Tuning a nanobody against a REX1-B domain protein from Mucorales

Target, a DNA repair REX1-B-domain-containing protein (possibly a single domain of it): MSNPVLKKLQQLQRAQETRIALYQEFEEAYQDYLKEKCPEEQYSSICKIVTEGFQEVSWEIQAIESDFRDTDRADLAQLVRRLQLAEKEKLNDASTVRIQIYTIESKKGDMDYDATVEEAKQKLQHTMAEIQEAWDDIRQEMAEQAYEE

Starting binder, a 126-residue nanobody: QVQLVESGGGLVQAGGSLRLSCAASGRTVSLPSVGWFRQAPGKEREIVGAITLPKDSTYYADSVRGRVTISRDYAQNTVYLQMNSLKPEDTAVYYCAADRFGLQPFSTDPEDYDYWGQGTQVTVSS

Backbone model:
């Protein structure tokens, strides 16, 4: 006896956990490479693995979205779409923060460090709040599905 | 929205030099990875070289190694391709491309780049 909607939402949660772990692996590799704690070949290899992982997670989540749309749960499909758009924006916002910090600390830019980096961090925080809101809605649905047996 | 615009192409005599520019508008910071590609008539698009953050590490294809230099101007948000000792076989449309997230440093695969310029023609006459 299974609840297929709940199982799909649990699958989505596991996919998200994988995505979070991939972000952490990349960030660690970036910092190690920046600080000369790993060689370029190792950094490039880790980046390739992380990128392939992001692609696999994105395909899996896209399949979940399509299944919800095909089984008359367009509301859940839209929620998954909101999550995916915000996660793509997070990649952009996080990259912007890393680049601004690097540029300022290596003295290659003309920008005011505090104002520029703070603006980028605020954008990232806003995007992370949007992701949190989407996950709050997903968790609410998971709780409702579990409560209904 | 990032838009990439190449400039600096034209007609040049064999043995000459040319500097191409790739300007990124719509963004106040440098892109983490920028590649230069070229496509000669009847051939596939191929990498010329790339520059990536951190450290502005560079890669150059064997066919151009020793003759080209890629550099970055952070204040102008521009990447340059300096080409020297040009040969007629360097005739192609040159494109700049960017990996917006910096997850694919030194990739030679065009599909790993998110944004592309319109291209600039370089013609090397003998």
């Amino acid at each position: 006896m299974s609840n297929p909607v709940l199982k799909k939402l649990q699958q989505l949660q596991r996919a998200q956990e994988t995505r979070i772990a991939l972000y952490q692996e990349f960030e660690e590799a970036y910092q190690d490479y920046l600080k000369e704690k790993c060689p370029e070949e190792q950094y490039s290899s880790i980046c390739k693995i992380v990128t392939e992982g992001f692609q696999e997670v994105s395909w899996e989540i896209q399949a979940i979205e399509s299944d919800f749309r095909d089984t008359d749960r367009a509301d859940l499909a839209q929620l998954v779409r909101r999550l995916q758009l915000a996660e793509k924006e997070k990649l952009n916002d996080a990259s912007t923060v890393r680049i601004q910090i690097y540029t300022i600390e290596s003295k290659k830019g003309d920008m005011d460090y505090d104002a520029t980096v703070e603006e980028a961090k605020q954008k990232l925080q806003h995007t992370m709040a949007e992701i949190q809101e989407a996950w709050d809605d997903i968790r609410q649905e998971m709780a409702e599905q579990a409560y209904e047996e | 929205q990032v838009q990439l615009v190449e400039s600096g192409g034209g007609l040049v005599q064999a043995g000459g030099s040319l500097r191409l520019s790739c300007a990124a508008s719509g963004r106040t910071v440098s892109l983490p990875s920028v590649g230069w590609f070229r496509q000669a008539p009847g051939k596939e698009r191929e990498i010329v070289g790339a520059i990536t953050l951190p450290k502005d590490s560079t890669y150059y294809a064997d066919s151009v190694r020793g003759r080209v230099t890629i550099s970055r101007d952070y204040a102008q948000n521009t990447v340059y391709l300096q080409m020297n000792s040009l040969k007629p076989e360097d005739t192609a449309v040159y494109y700049c491309a960017a990996d917006r997230f910096g997850l694919q440093p030194f990739s030679t695969d065009p599909e790993d780049y998110d944004y592309w310029g319109q291209g600039t023609q370089v013609t090397v006459s003998s």

The site was largely helical, with one patch running from Tyr23 to Phe54 of the target and another from Leu91 to Lys108. All three of the nanobody's binding loops, CDR1 to CDR3, reached it. Residues are numbered sequentially along each chain, not by an antibody scheme.

All structures and effects were computed, by comparing predicted interfaces, and none was measured. Each round made one swap in the parent sequence, meaning the best design up to that point.

Round 1 tested Leu103Ile in CDR3, and predicted affinity fell sharply. The leucine had rested against the target's Phe26 and Phe54, with its backbone hydrogen-bonded to Thr51. With isoleucine, no reliable binding arrangement emerged. Isoleucine is just as hydrophobic but branches closer to the backbone, so shape was the likely problem.

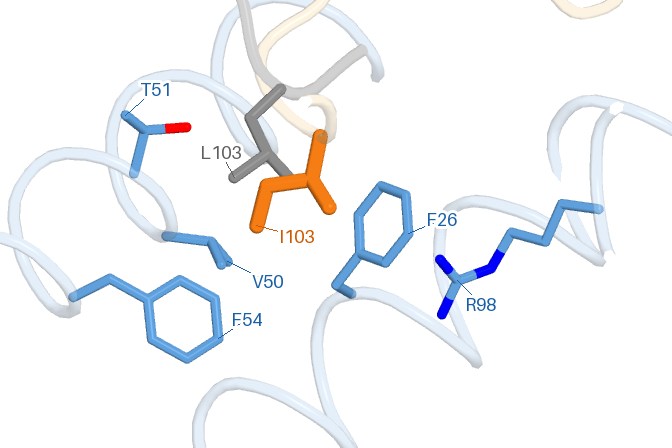
Leu103Ile beside the target's Phe26, Thr51 and Phe54, with the old side chain gray, the new one orange and target residues blue. Dashes in these pictures mark polar contacts in a single prediction; a bond that most other predictions lack is treated as absent in the text.

Round 2 examined Asp56Glu in CDR2, and the result was a large loss in predicted binding. The aspartate had formed a salt bridge with the target's Lys108. Glutamate kept the charge and added one carbon, yet the variant could not be placed with confidence, perhaps because the loop had little room for extra length.

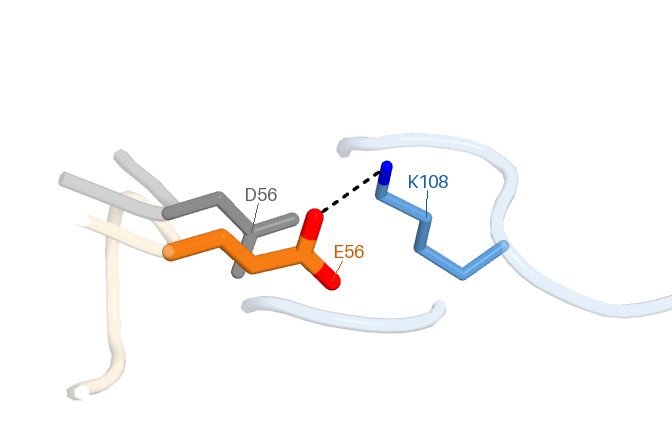
Asp56Glu near the target's Lys108.

In round 3, with Phe101Leu in CDR3, modelled recognition of the target was better. Leucine lay against the target's Leu91 and Asn92, as phenylalanine had, and the binder's Phe106 picked up a contact with the target's Ser44. The ring was apparently dispensable, and a smaller side chain may have let the loop settle. This variant became the parent sequence.

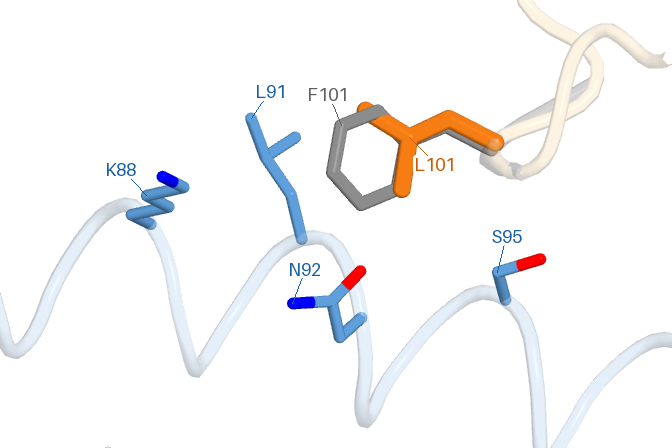
Phe101Leu beside the target's Leu91 and Asn92.

When the binder carried Leu103Met in round 4, its predicted affinity rose. Methionine preserved the contacts with the target's Phe26, Phe54 and Thr51, while the binder's Phe106 lost its recent contact with Ser44. These contacts alone did not explain the gain, though a flexible, unbranched chain whose sulfur pairs well with aromatic rings may have fitted more comfortably. The swap was carried forward.

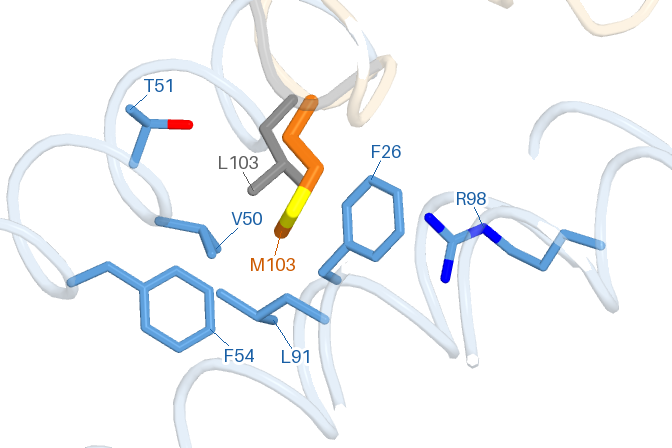
Leu103Met among the target's Phe26, Thr51 and Phe54.

For Met103Ile in round 5, computed binding dropped far below that of the parent sequence. Isoleucine still met the target's two phenylalanines and added Val50, but the backbone hydrogen bond to Thr51 disappeared. Elsewhere in CDR3, Pro105 gained the target's Ser44, while Arg100 lost its hydrogen bond to Asn92, Leu101 its packing on Asn92, and Phe106 its contact with Glu40. As in round 1, early branching seemed to unsettle the loop.

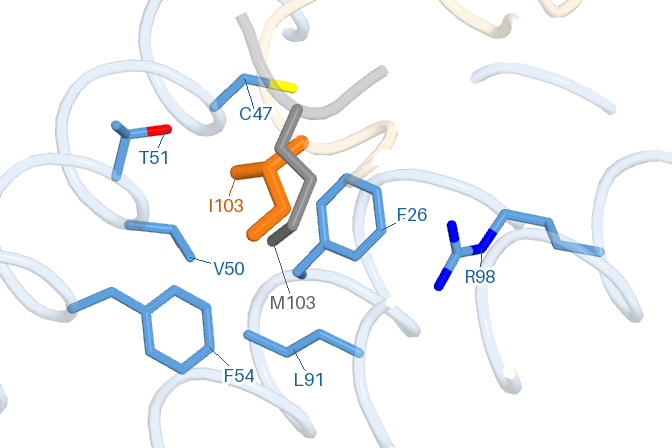
Met103Ile with the target's Phe26, Val50, Thr51 and Phe54.

In round 6, the Pro54Leu variant was predicted to recognize the target far less well. This CDR2 proline had nestled among the target's Tyr30, Tyr33, Leu34 and Tyr102, whereas leucine reached only Tyr33 and Tyr102. The binder shifted, gaining some CDR3 contacts but breaking the hydrogen bonds from its Lys55 and Ser57 to the target's Tyr33. Proline's compact, rigid ring probably both filled the hollow and positioned its neighbors.

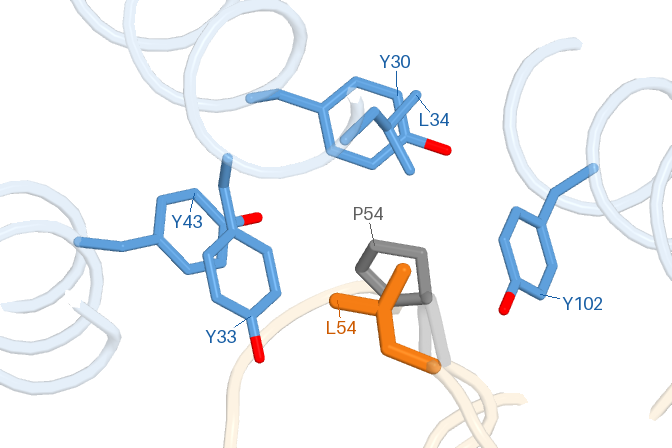
Pro54Leu among the target's Tyr30, Tyr33, Leu34 and Tyr102.

With Arg27Ile in CDR1, in round 7, the binder's expected affinity went up. The arginine, hydrogen-bonded to the target's Asn92 in the starting design, by now only grazed Ile99, and isoleucine made no lasting contact at all. The benefit therefore looked indirect. The binder's Arg100 traded its earlier bond to the target's Asn92 for bonds to that residue's backbone, Ser95 and Thr96, although framework Tyr74 lost contact with the target's Thr103. Removing a nearby positive charge may have helped Arg100 settle. The swap joined the parent sequence.

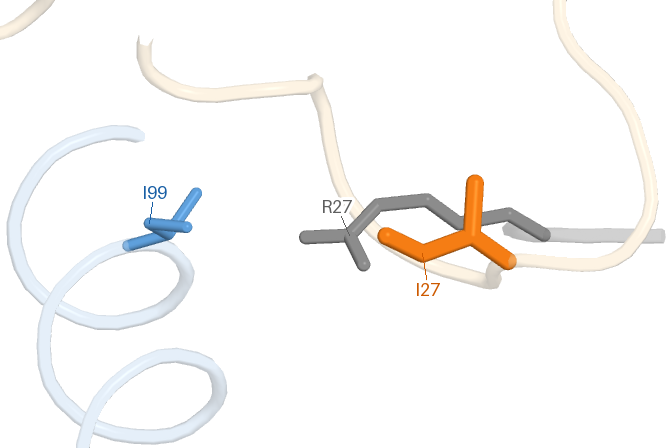
Arg27Ile near the target's Ile99.

Round 8 examined Ser57Ala in CDR2, and predicted binding was about level with the parent sequence. The serine hydroxyl had hydrogen-bonded to the target's Tyr33 and Glu40, which alanine merely brushed. Those bonds may have been worth little more than the bonds to water they replaced. Serine was retained.

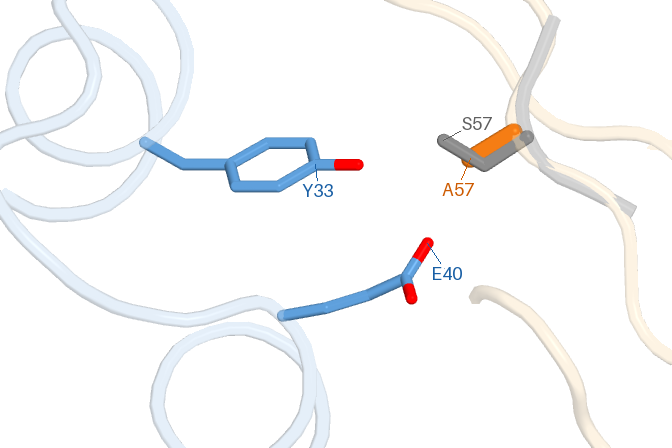
Ser57Ala beside the target's Tyr33 and Glu40.

In round 9, modelled recognition was poorer for Arg100Gln in CDR3. Arginine had bonded to the target's Ser95, Thr96 and the backbone of Asn92. Glutamine managed only a bond from its own backbone to Ser95, and the neighboring Leu101 lost its backbone bond to that same target residue. A shorter, neutral amide apparently could not match arginine's reach and multiple hydrogen-bond donors.

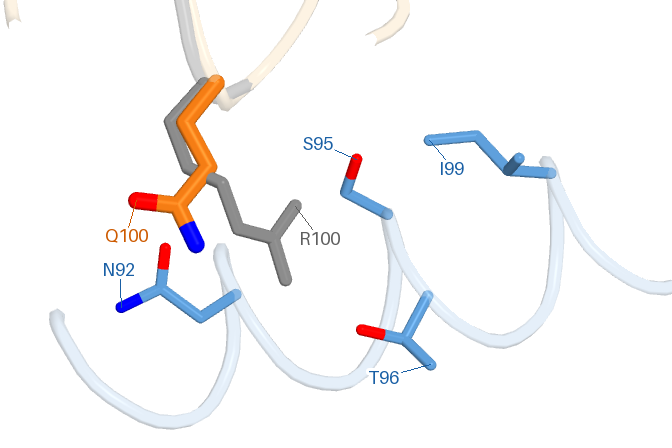
Arg100Gln facing the target's Asn92, Ser95 and Thr96.

Giving the binder Met103Ser in round 10 lowered its predicted affinity. Serine kept the backbone bond to the target's Thr51 but no longer packed against Phe26 or Phe54, and the binder's Leu101 lost its backbone bonds to the target's Ser95 and Arg98. The small polar side chain presumably left the aromatic pocket unfilled.

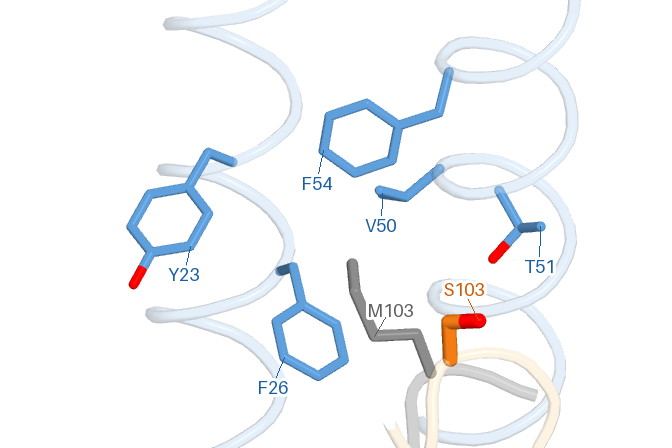
Met103Ser with the target's Phe26, Thr51 and Phe54.

Round 11 examined Pro105Glu in CDR3, which gave a large loss in computed binding. The proline had sat against the target's Tyr43 and Cys47, and the glutamate variant yielded no dependable complex. Putting a charge on this mostly nonpolar patch, loosening the loop, or both could have been responsible.

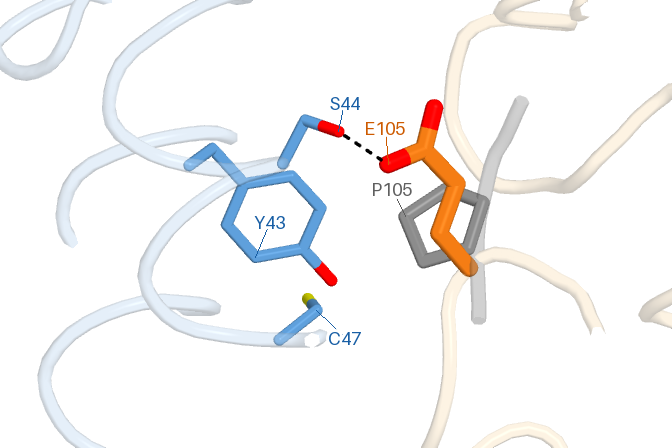
Pro105Glu near the target's Tyr43, Ser44 and Cys47.

In round 12, predicted recognition was much poorer with Asp56Trp. By this stage the aspartate made only a glancing contact with the target's Lys108, yet tryptophan left the binder without a credible placement. A lost salt bridge could hardly explain that. Together with round 2, it suggested that this CDR2 position needed a short side chain, possibly to keep the loop's shape.

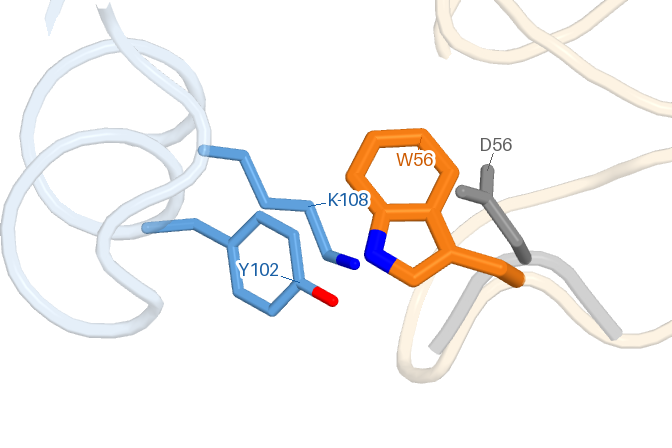
Asp56Trp, laid onto the earlier design's pose, near the target's Tyr102 and Lys108.

When the binder carried Leu53Ser in round 13, its expected affinity fell steeply. This CDR2 leucine had leaned on the target's Tyr102, and with serine no convincing complex formed. A small hydroxyl group probably could not replace the hydrophobic cover that leucine gave the ring.

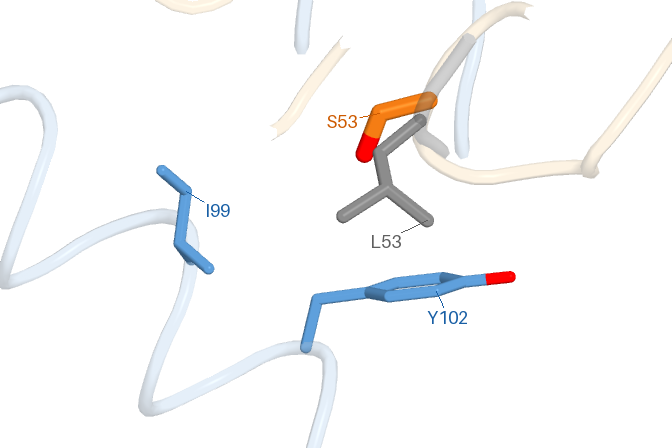
Leu53Ser beside the target's Ile99 and Tyr102.

For Arg100Asp in round 14, the result was a loss in predicted binding. Like glutamine, aspartate gave up arginine's bonds to the target's Asn92 and Thr96 and held only a backbone bond to Ser95. Since neutral and negative replacements both fell short, losing arginine's reach and donors seemed a better explanation than charge repulsion.

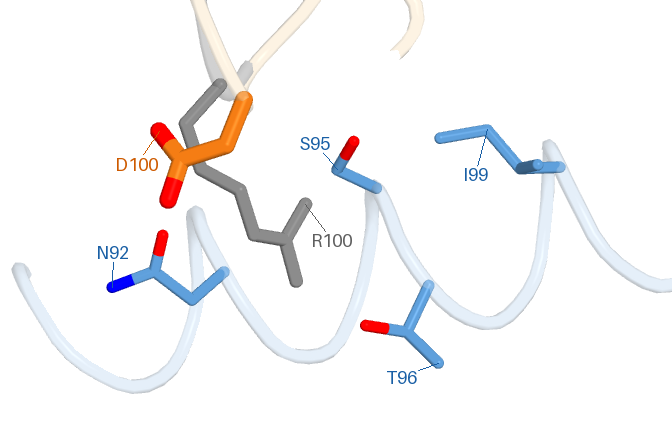
Arg100Asp facing the target's Asn92, Ser95 and Thr96.

In round 15, modelled recognition was far poorer with Met103Trp. Tryptophan kept the target's Phe26, Phe54 and Thr51 and also reached Leu91. However, the binder's Arg100 lost its bonds to the target's Ser95 and Asn92 backbone, gaining just one other to Asn92, and the backbone of the binder's Lys55 let go of the target's Tyr102. The bulky ring likely strained the surrounding interface.

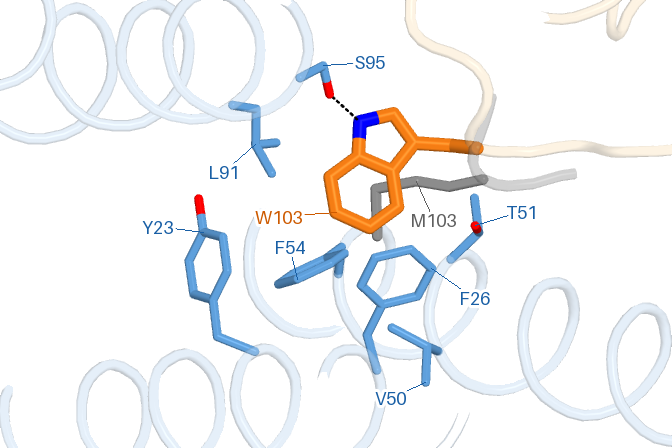
Met103Trp among the target's Phe26, Phe54 and Leu91.

The best design overall carried Arg27Ile + Phe101Leu + Leu103Met. Its interface was modelled with confidence, and it was predicted to bind far better than the starting nanobody.

Final binder: QVQLVESGGGLVQAGGSLRLSCAASGITVSLPSVGWFRQAPGKEREIVGAITLPKDSTYYADSVRGRVTISRDYAQNTVYLQMNSLKPEDTAVYYCAADRLGMQPFSTDPEDYDYWGQGTQVTVSS

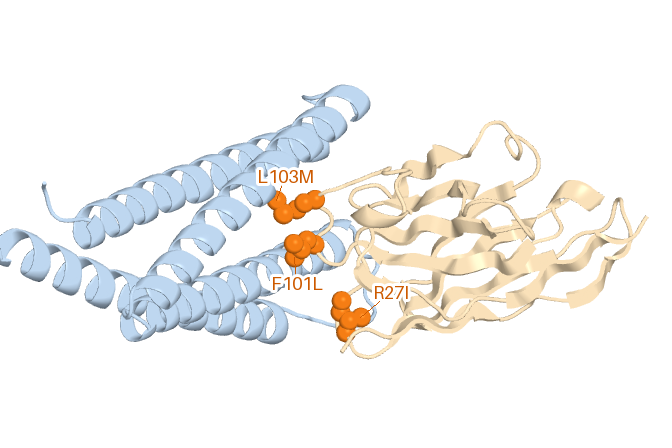
The final complex, with the target pale blue, the binder pale orange and side chains that differ from the start as orange spheres.

For this target, the predictions favored an interface carried by CDR3 and CDR2. In CDR3, they preferred a flexible, medium-sized hydrophobic residue at 103 against the target's Phe26 and Phe54, with methionine ahead of leucine and well ahead of early-branching isoleucine or bulky tryptophan; small, polar serine also fell short. They favored arginine at 100 to bond along the target's Asn92, Ser95 and Thr96, leucine over phenylalanine at 101, and proline over glutamate at 105.

In CDR2, they favored hydrophobic Leu53 and compact Pro54 against the target's tyrosines, and a short aspartate at 56, while position 57 tolerated losing its hydroxyl. In CDR1, isoleucine was preferred to arginine at 27, apparently through its effect on the binder's Arg100. The changes to avoid, by these predictions, were replacing either interface proline, putting polar groups on the hydrophobic patches, and adding bulk that gained one contact at the expense of neighboring hydrogen bonds.